Designing a minibinder for a peptidase C39 domain-containing protein

The target is a peptidase C39 domain-containing protein from Candidatus Gottesmanbacteria.

Target sequence: MNKEGKLRQLHIELFKQTEGFCGPASLKMVLAYYGTEKTEDELADLMGATREYGCDPIDIVSAAEKVGFSAQYKERSNIKEITSFIDQKIPIIVQWFSPEENGHYSVISGYEDDNLVMVDPLTGSIRQIASQDFLNRWFELDSYPPQNPANFKLREIIVIKPKE

Starting binder sequence: KRKRFEEWLKELAGMSPEELKKFMKEIFEMLFAEIIEDDDDDPEDTKKEVAAKLRVIYEQLKKYKKKNQ

Predicted starting complex, target first:
Amino acid sequence: MNKEGKLRQLHIELFKQTEGFCGPASLKMVLAYYGTEKTEDELADLMGATREYGCDPIDIVSAAEKVGFSAQYKERSNIKEITSFIDQKIPIIVQWFSPEENGHYSVISGYEDDNLVMVDPLTGSIRQIASQDFLNRWFELDSYPPQNPANFKLREIIVIKPKE
Amino acid sequence: KRKRFEEWLKELAGMSPEELKKFMKEIFEMLFAEIIEDDDDDPEDTKKEVAAKLRVIYEQLKKYKKKNQ
């Protein structure tokens, strides 16, 4: 009964990034969800993020660990794994090609049927996206130009949880 | 990473249509090789996935050209 037609949405306090800082802003929103307040600039410093180059997923993991959280980077995730984390009340940071940005971090905060609900730091607002549209955009390159197949990173997630 | 992708788009934007077509075919082949390694991948389904992701790259290139050219 609870599953069918269910909207599952975690409450994430909205935050609008400053230029180039979608990674720090996404981490800020996730830490605030867990009750830890950090500024975007503090997190950018911890990551070594710059406005020109942003940050890589491992930098977000490192920053989360420095502030006392458990963090994991994973490739080749899937929608079912994302919705499973949401069911456990764990928001997920994703890296994708949003309609507006080249390689962008956002926070998955929920789902409804075949749609994902995310907080997009670019606008500081909530967005719904069809899961298939998200899947088409859910990749990144770690080399420009790419030199081999492994330079394509598929379906990346960053999972951040309080320590046990 | 944002600036590095944008610098690459600048290179792509400077290519002739024929150069771009050849280069994007190489990208297709690399992305196909990476995706086909997933479980349950049918080559035809993999081609569709690759095409969808290449469309995303083309969209980014079009936006770059509109903004900077």

Every structure and outcome described here is a computed prediction, and none has been measured in the lab.

Should R4E/E34D/V56T be avoided? Yes, predicted binding drops sharply. In the binder's second helix, E34 forms a salt bridge and a backbone hydrogen bond with target R76 and lies against P149 and L154. The shorter aspartate keeps only the salt bridge and P149. In the first helix, E4 loses arginine's contact with target Y53, and in the third, T56 trades contact with target R137 for a hydrogen bond to the N136 backbone. Any of these could contribute, and the starting design remains the parent sequence.

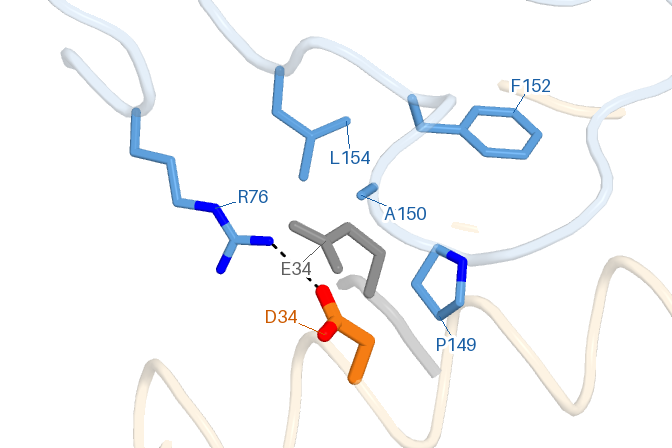
E34D near target R76, P149 and L154, with the old side chain in gray, the new one in orange and target residues in blue. The close-ups each come from a single predicted structure, whose polar contacts are dashed; the text follows the consensus of the predictions, so the two can differ.

Is L9I/K53L/V56L something I'd regret ordering, binding-wise? Probably; predicted binding gets much worse. In the parent, binder K53 hydrogen-bonds to the backbone of target L135 and rests on F139, V56 sits against target F97, R137 and F139, and L9 only grazes target N102. A leucine side chain cannot donate that hydrogen bond, and it may crowd the space valine fills. The variant cannot be placed on the target with confidence, so these explanations are tentative.

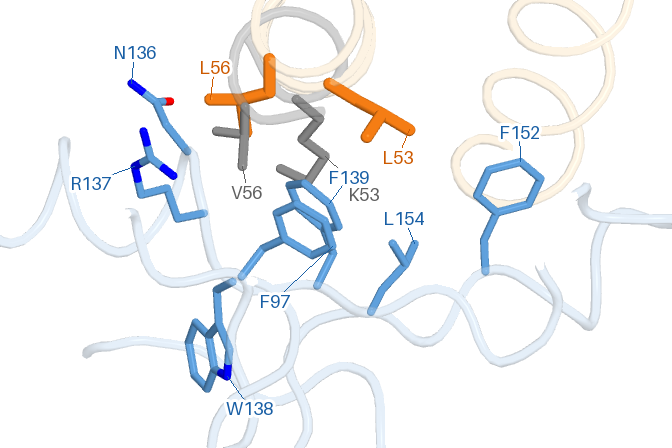
V56L and K53L near target F97, R137 and F139.

What's K3L/R4Y likely to do to binding? Likely nothing, according to the prediction. At the start of the binder's first helix, L3 only brushes target E52, which lysine lay against. Y4 keeps arginine's contact with target Y53 but loses Y144. Binder K1 picks up new hydrogen bonds, which may offset these losses. The parent sequence stays as it is.

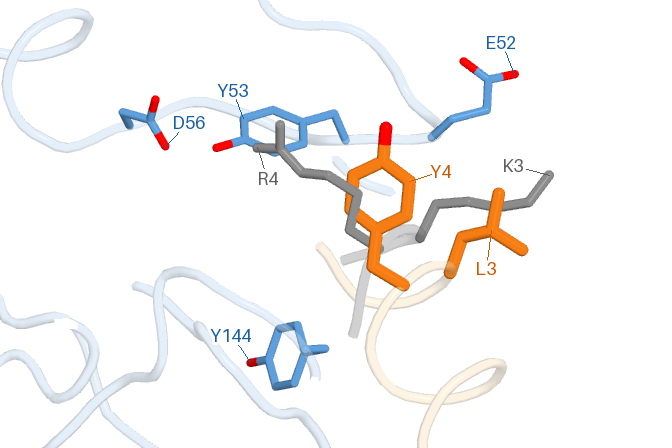
R4Y and K3L beside target E52, Y53 and Y144.

Does the R2N/I57L variant hold on to the target more tightly? Seemingly yes, in the model. In the binder's N-terminal loop, position 2 exchanges a salt bridge with target E19 for a backbone hydrogen bond to N102. Binder K1 leaves target Y53, D56 and E140 and pairs its backbone with N102 and G103. In the third helix, L57 reaches both target F97 and F139, where isoleucine met only F139. Leucine branches farther from the backbone, which may suit this aromatic pair, though neither mutation is tested alone. Both carry forward in the new parent sequence.

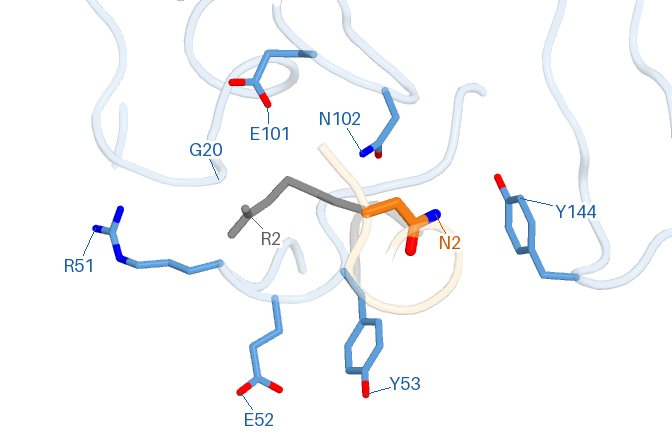
R2N near target E101 and N102.

Should A33L/K53N/L57W be avoided? Yes, modelled binding falls steeply. Binder L33 loses alanine's contact with target P149. The other two residues extend their contacts: N53 hydrogen-bonds to the backbone of target L135 and N136, and W57 spreads onto target L141 and P146. Meanwhile, binder V56 loses target F139 and two N-terminal hydrogen bonds disappear. The bulky tryptophan may disturb its neighbors, a reminder that touching more of the target need not mean fitting it better.

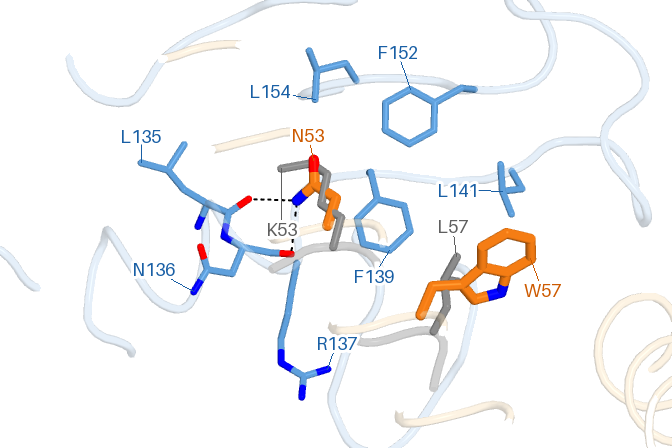
K53N and L57W near target L135, N136, F139 and L141.

Is F5S/L57V something I'd regret ordering, binding-wise? Probably; binding is predicted to get worse. Binder F5, in the first helix, lies against target F97, N102 and Y144. Serine gives up Y144 and hydrogen-bonds to target E140 and the G103 backbone, while V57 loses target F97 and picks up F152. The binder shifts, and its first two residues lose their hydrogen bonds to target N102 and G103. New polar contacts apparently do not make up for shrinking two hydrophobic side chains.

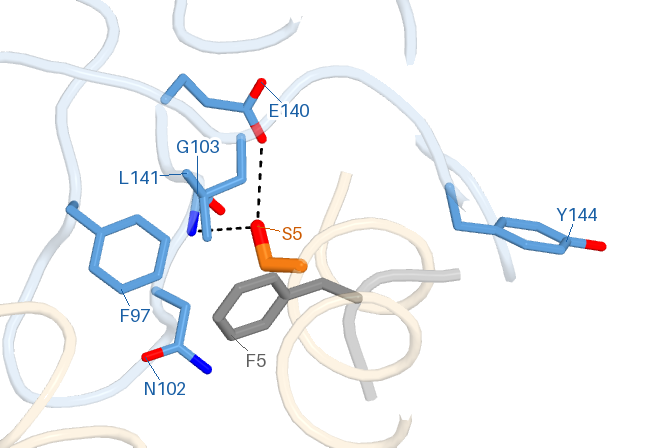
F5S among target F97, N102, G103, E140 and Y144.

What's K1L/A52G/L57Q likely to do to binding? Likely diminish it greatly, going by the prediction. Binder L1 has just a backbone hydrogen bond to target E101, in place of lysine's salt bridge with E19 and backbone pairing with N102 and G103. G52 all but loses target N136, and Q57 keeps target F139 but not F97. Glycine tends to destabilize a helix and glutamine is a polar partner for aromatic rings, so the trouble could well lie in the third helix.

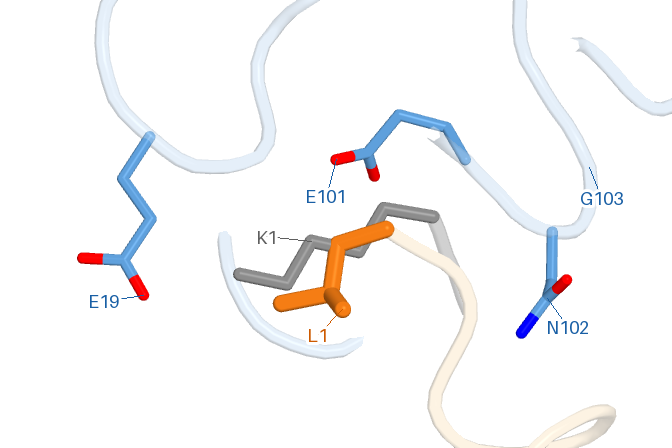
K1L near target E19, E101, N102 and G103.

Does the K1H/E37D variant hold on to the target more tightly? Seemingly not; its predicted grip stays similar. Of lysine's contacts, binder H1 retains only the backbone pairing with target G103. Binder E37, in the second helix, hardly reaches target R76, and the shorter D37 has no lasting contact. The salt bridge from K1 to target E19 thus looks dispensable. The R2N/I57L design remains the parent sequence.

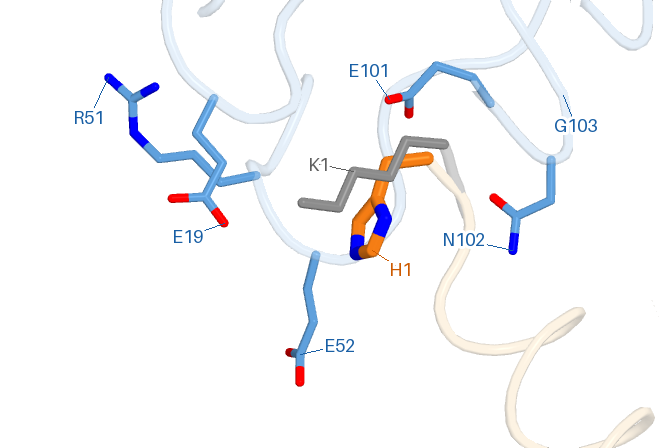
K1H near target E19, N102 and G103.

Should K1M/M30L/P43V be avoided? Not necessarily; it is predicted to be neutral. In the binder's second helix, L30 covers the same target loop as methionine, touching P146, Q147, N148, P149 and F152. That fits a swap between hydrophobic side chains of similar size. Binder M1 only skims the target, again suggesting that lysine is optional, and position 43 makes no persistent contact as either proline or valine.

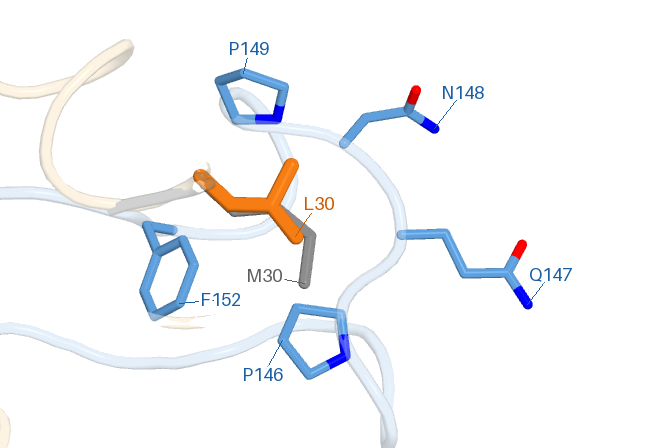
M30L against target P146, Q147, N148, P149 and F152.

Is F5Y/E34D something I'd regret ordering, binding-wise? Probably; computed binding gets far worse. Binder Y5 meets the same target residues as phenylalanine, although the N-terminal hydrogen bonds to target N102 and G103 are lost. D34 once more keeps its salt bridge with target R76 while losing the backbone hydrogen bond and the contact with L154. Both variants carrying E34D fare poorly, which suggests that reach matters here, though tyrosine's added hydroxyl could also play a part.

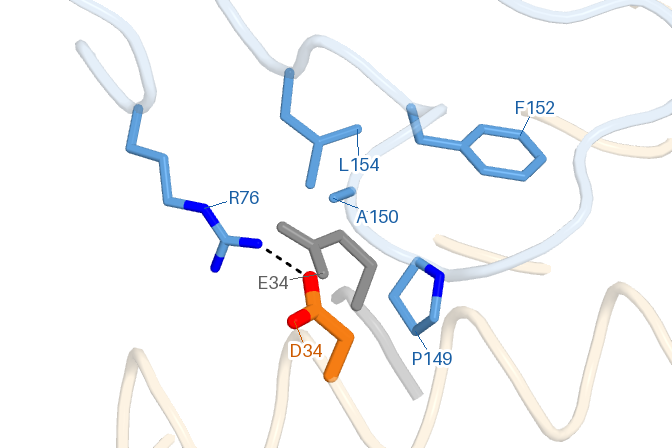
E34D near target R76, P149 and L154.

What's F23D/L57N/K63H likely to do to binding? The model says it will likely diminish it severely. Binder D23 loses phenylalanine's contact with target P145, and H63 loses lysine's hydrogen bond to the backbone of target P99. N57 stays beside target F97 and F139 and adds hydrogen bonds to N136 and R137, but the binder now sits in a different orientation. Making two hydrophobic positions polar plausibly undermines the original arrangement.

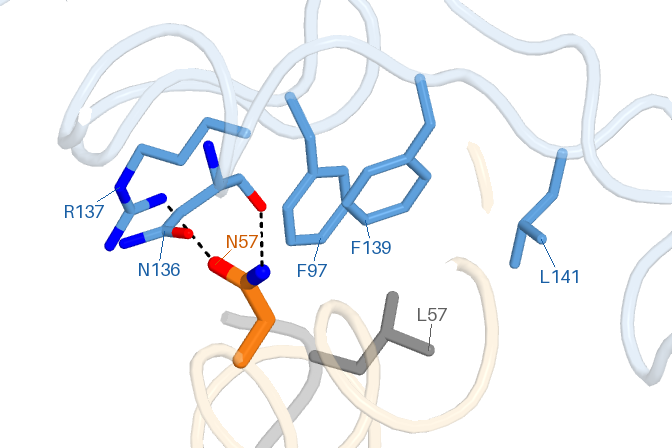
L57N among target F97, N136, R137 and F139.

Does the L31N/K53Y variant hold on to the target more tightly? Seemingly not; its modelled grip loosens a great deal. Binder N31 gives up leucine's contact with target F152. Y53 lies across target N136, F139, F152 and L154 but lacks lysine's hydrogen bond to L135. The second helix's contacts are reshuffled, with binder M30 losing target P146 and F152 and binder F32 moving onto P149 and F152. A polar residue and a bulky ring may both fit poorly around F152.

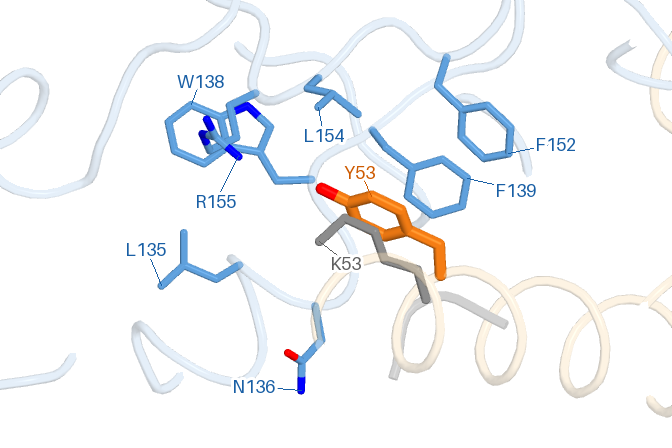
K53Y near target L135, N136, F139, F152 and L154.

Should N2Y/W8D be avoided? Yes, expected binding drops heavily. Binder W8, in the first helix, spans target L141, Y144, P145 and P146, a largely nonpolar surface well suited to its broad ring. Aspartate retains only Y144, with a hydrogen bond to its backbone. Binder Y2 rests on target G20, and the N-terminal hydrogen bonds to N102 and G103 go. Losing the tryptophan is the likelier cause, though the two mutations are not separated.

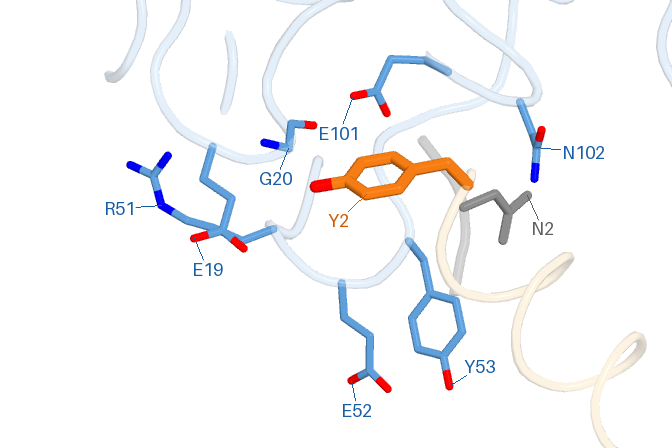
N2Y near target G20 and N102.

Is K1M/R4G/M30L something I'd regret ordering, binding-wise? Not really; predicted binding is about unchanged. Binder G4 scarcely contacts target Y53 and Y144, which arginine lay against, and M1 makes only a backbone hydrogen bond to target E101. L30 still covers target P146 through P149, though this time without F152. Since position 4 accepts both tyrosine and glycine, its side chain seems to contribute little.

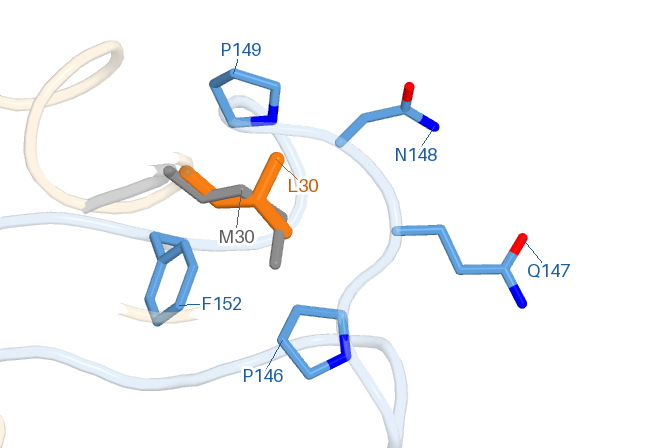
M30L beside target P146 through P149 and F152.

What's K3Q/F23H/I27L likely to do to binding? Likely nothing much, by the prediction. Binder Q3 loses the salt bridge with target E52 but keeps the backbone pairing and still lies against E52 and Y53. In the second helix, H23 only grazes target P145, and L27 keeps target P146 while losing F152. The salt bridge between binder E59 and target R137 also goes. These contacts appear to be secondary, and the parent sequence is retained.

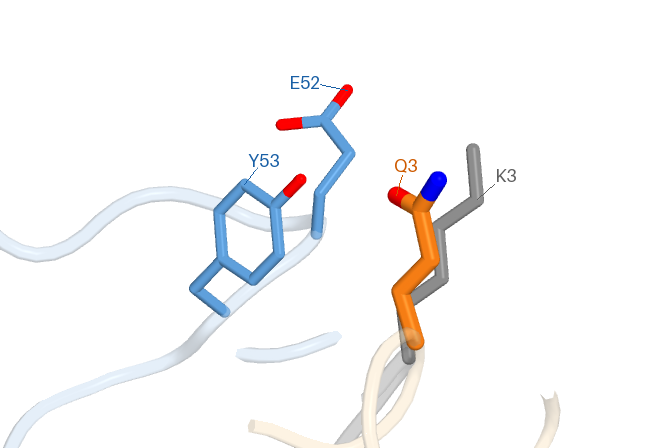
K3Q beside target E52 and Y53.

Does the A52N/V56Y variant hold on to the target more tightly? Seemingly not; its computed grip is far looser. Binder N52 touches target N136, as alanine does. Y56, however, lies against target N136 and R137 and loses valine's contacts with F97 and F139. The ring may be too large for valine's place. Threonine and leucine at 56 also appear in poor variants, consistent with a site particular about size and polarity, although each comes with other mutations.

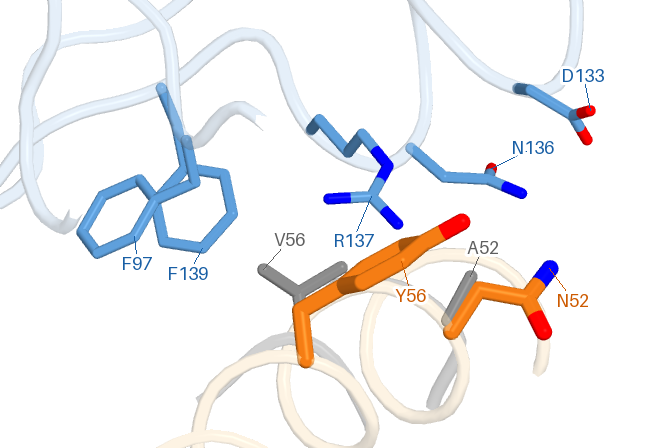
V56Y and A52N near target F97, N136, R137 and F139.

Should L31F/I35V/K63E be avoided? Yes, predicted binding drops. In the second helix, binder F31 keeps target F152 and adds F139, while V35 still meets target L154. E63 cannot donate lysine's hydrogen bond to the backbone of target P99, and it brings negative charge toward a loop containing target E100 and E101. That mismatch may matter, as may the loss of the N-terminal hydrogen bonds to target N102 and G103.

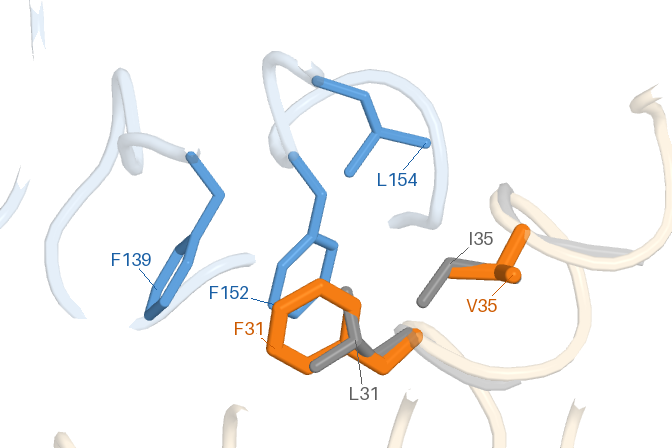
L31F and I35V near target F139, F152 and L154.

Is F5M/F23M/D38Y something I'd regret ordering, binding-wise? Not really; modelled binding stays about level. Binder M5 preserves phenylalanine's contacts with target F97, N102 and Y144, so a flexible hydrophobic chain can apparently stand in for the ring. M23 only brushes target P145. At the end of the second helix, Y38 leans on target R76 in place of aspartate's salt bridges with R76 and R155, which suggests those charge pairs are not essential.

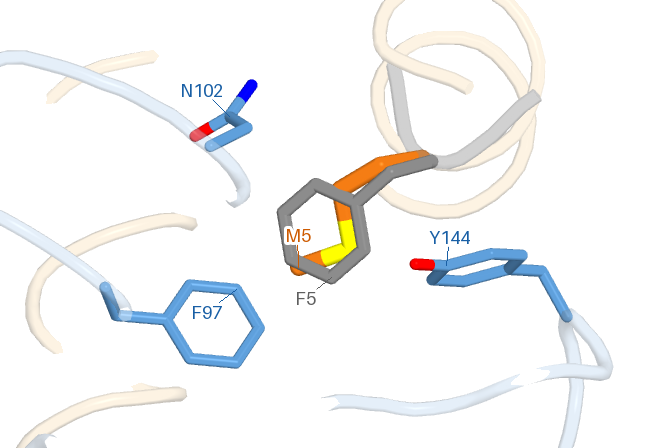
F5M among target F97, N102 and Y144.

What's M30L/E34Q/Q60F likely to do to binding? Likely enhance it, according to the prediction. Binder Q34 gives up the salt bridge with target R76 but keeps the backbone hydrogen bond and the contacts with P149 and L154. It also touches target F152 and hydrogen-bonds to its backbone, something an amide can do as a donor, while binder E37 now pairs with R76. In the third helix, F60 extends glutamine's contact with target F97 to E100 and E101. L30 keeps methionine's contacts and appears in two neutral variants, so the gain probably comes from position 34, position 60 or both. All three mutations carry forward.

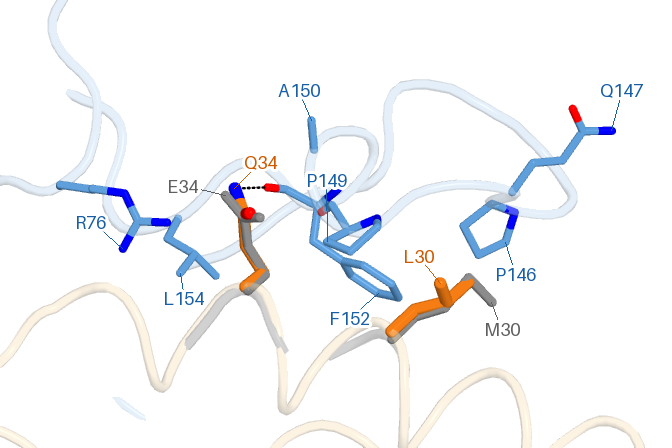
M30L and E34Q near target R76, P146, P149, F152 and L154.

The best design overall is therefore R2N/M30L/E34Q/I57L/Q60F, which has a confidently modelled interface and is predicted to bind better than the starting design.

Final binder sequence: KNKRFEEWLKELAGMSPEELKKFMKEIFELLFAQIIEDDDDDPEDTKKEVAAKLRVLYEFLKKYKKKNQ

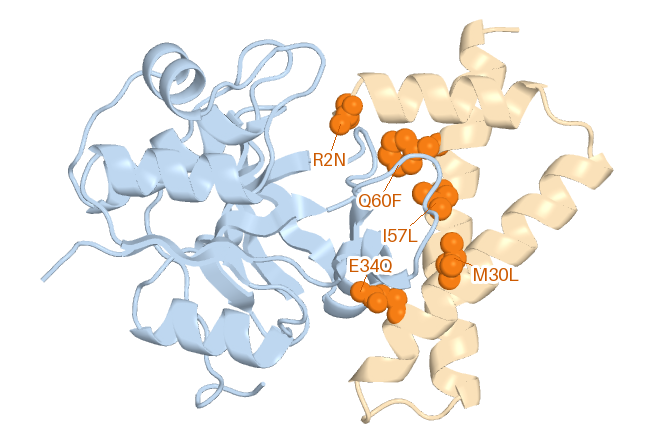
The whole final complex, with the target in pale blue, the binder in pale orange and side chains that differ from the start as orange spheres.

So what does this target want from a binder? Every variant combines mutations, so preferences at single positions are inferences. The predictions favor hydrophobic coverage of two patches. Against target F97 and F139, they favor valine at binder position 56 and leucine at 57, with phenylalanine at 60 alongside F97 and phenylalanine or methionine at 5. Along target L141 through L154, they favor tryptophan at binder position 8, leucine or methionine at 30, and leucine at 31.

Among polar contacts, the predictions favor side chains that reach the target's backbone: glutamine at binder position 34, for F152, and lysines at 53 and 63, for L135 and P99. Asparagine at 2 and alanine at 52 are also worth keeping. Binder positions 1, 3, 4, 23 and 38 tolerate some substitutions, and several salt bridges appear expendable. The predictions argue against aspartate at 8 or 34, serine at 5, polar residues at 31 or 57, and bulky rings at 53, 56 or 57, even where these create new contacts.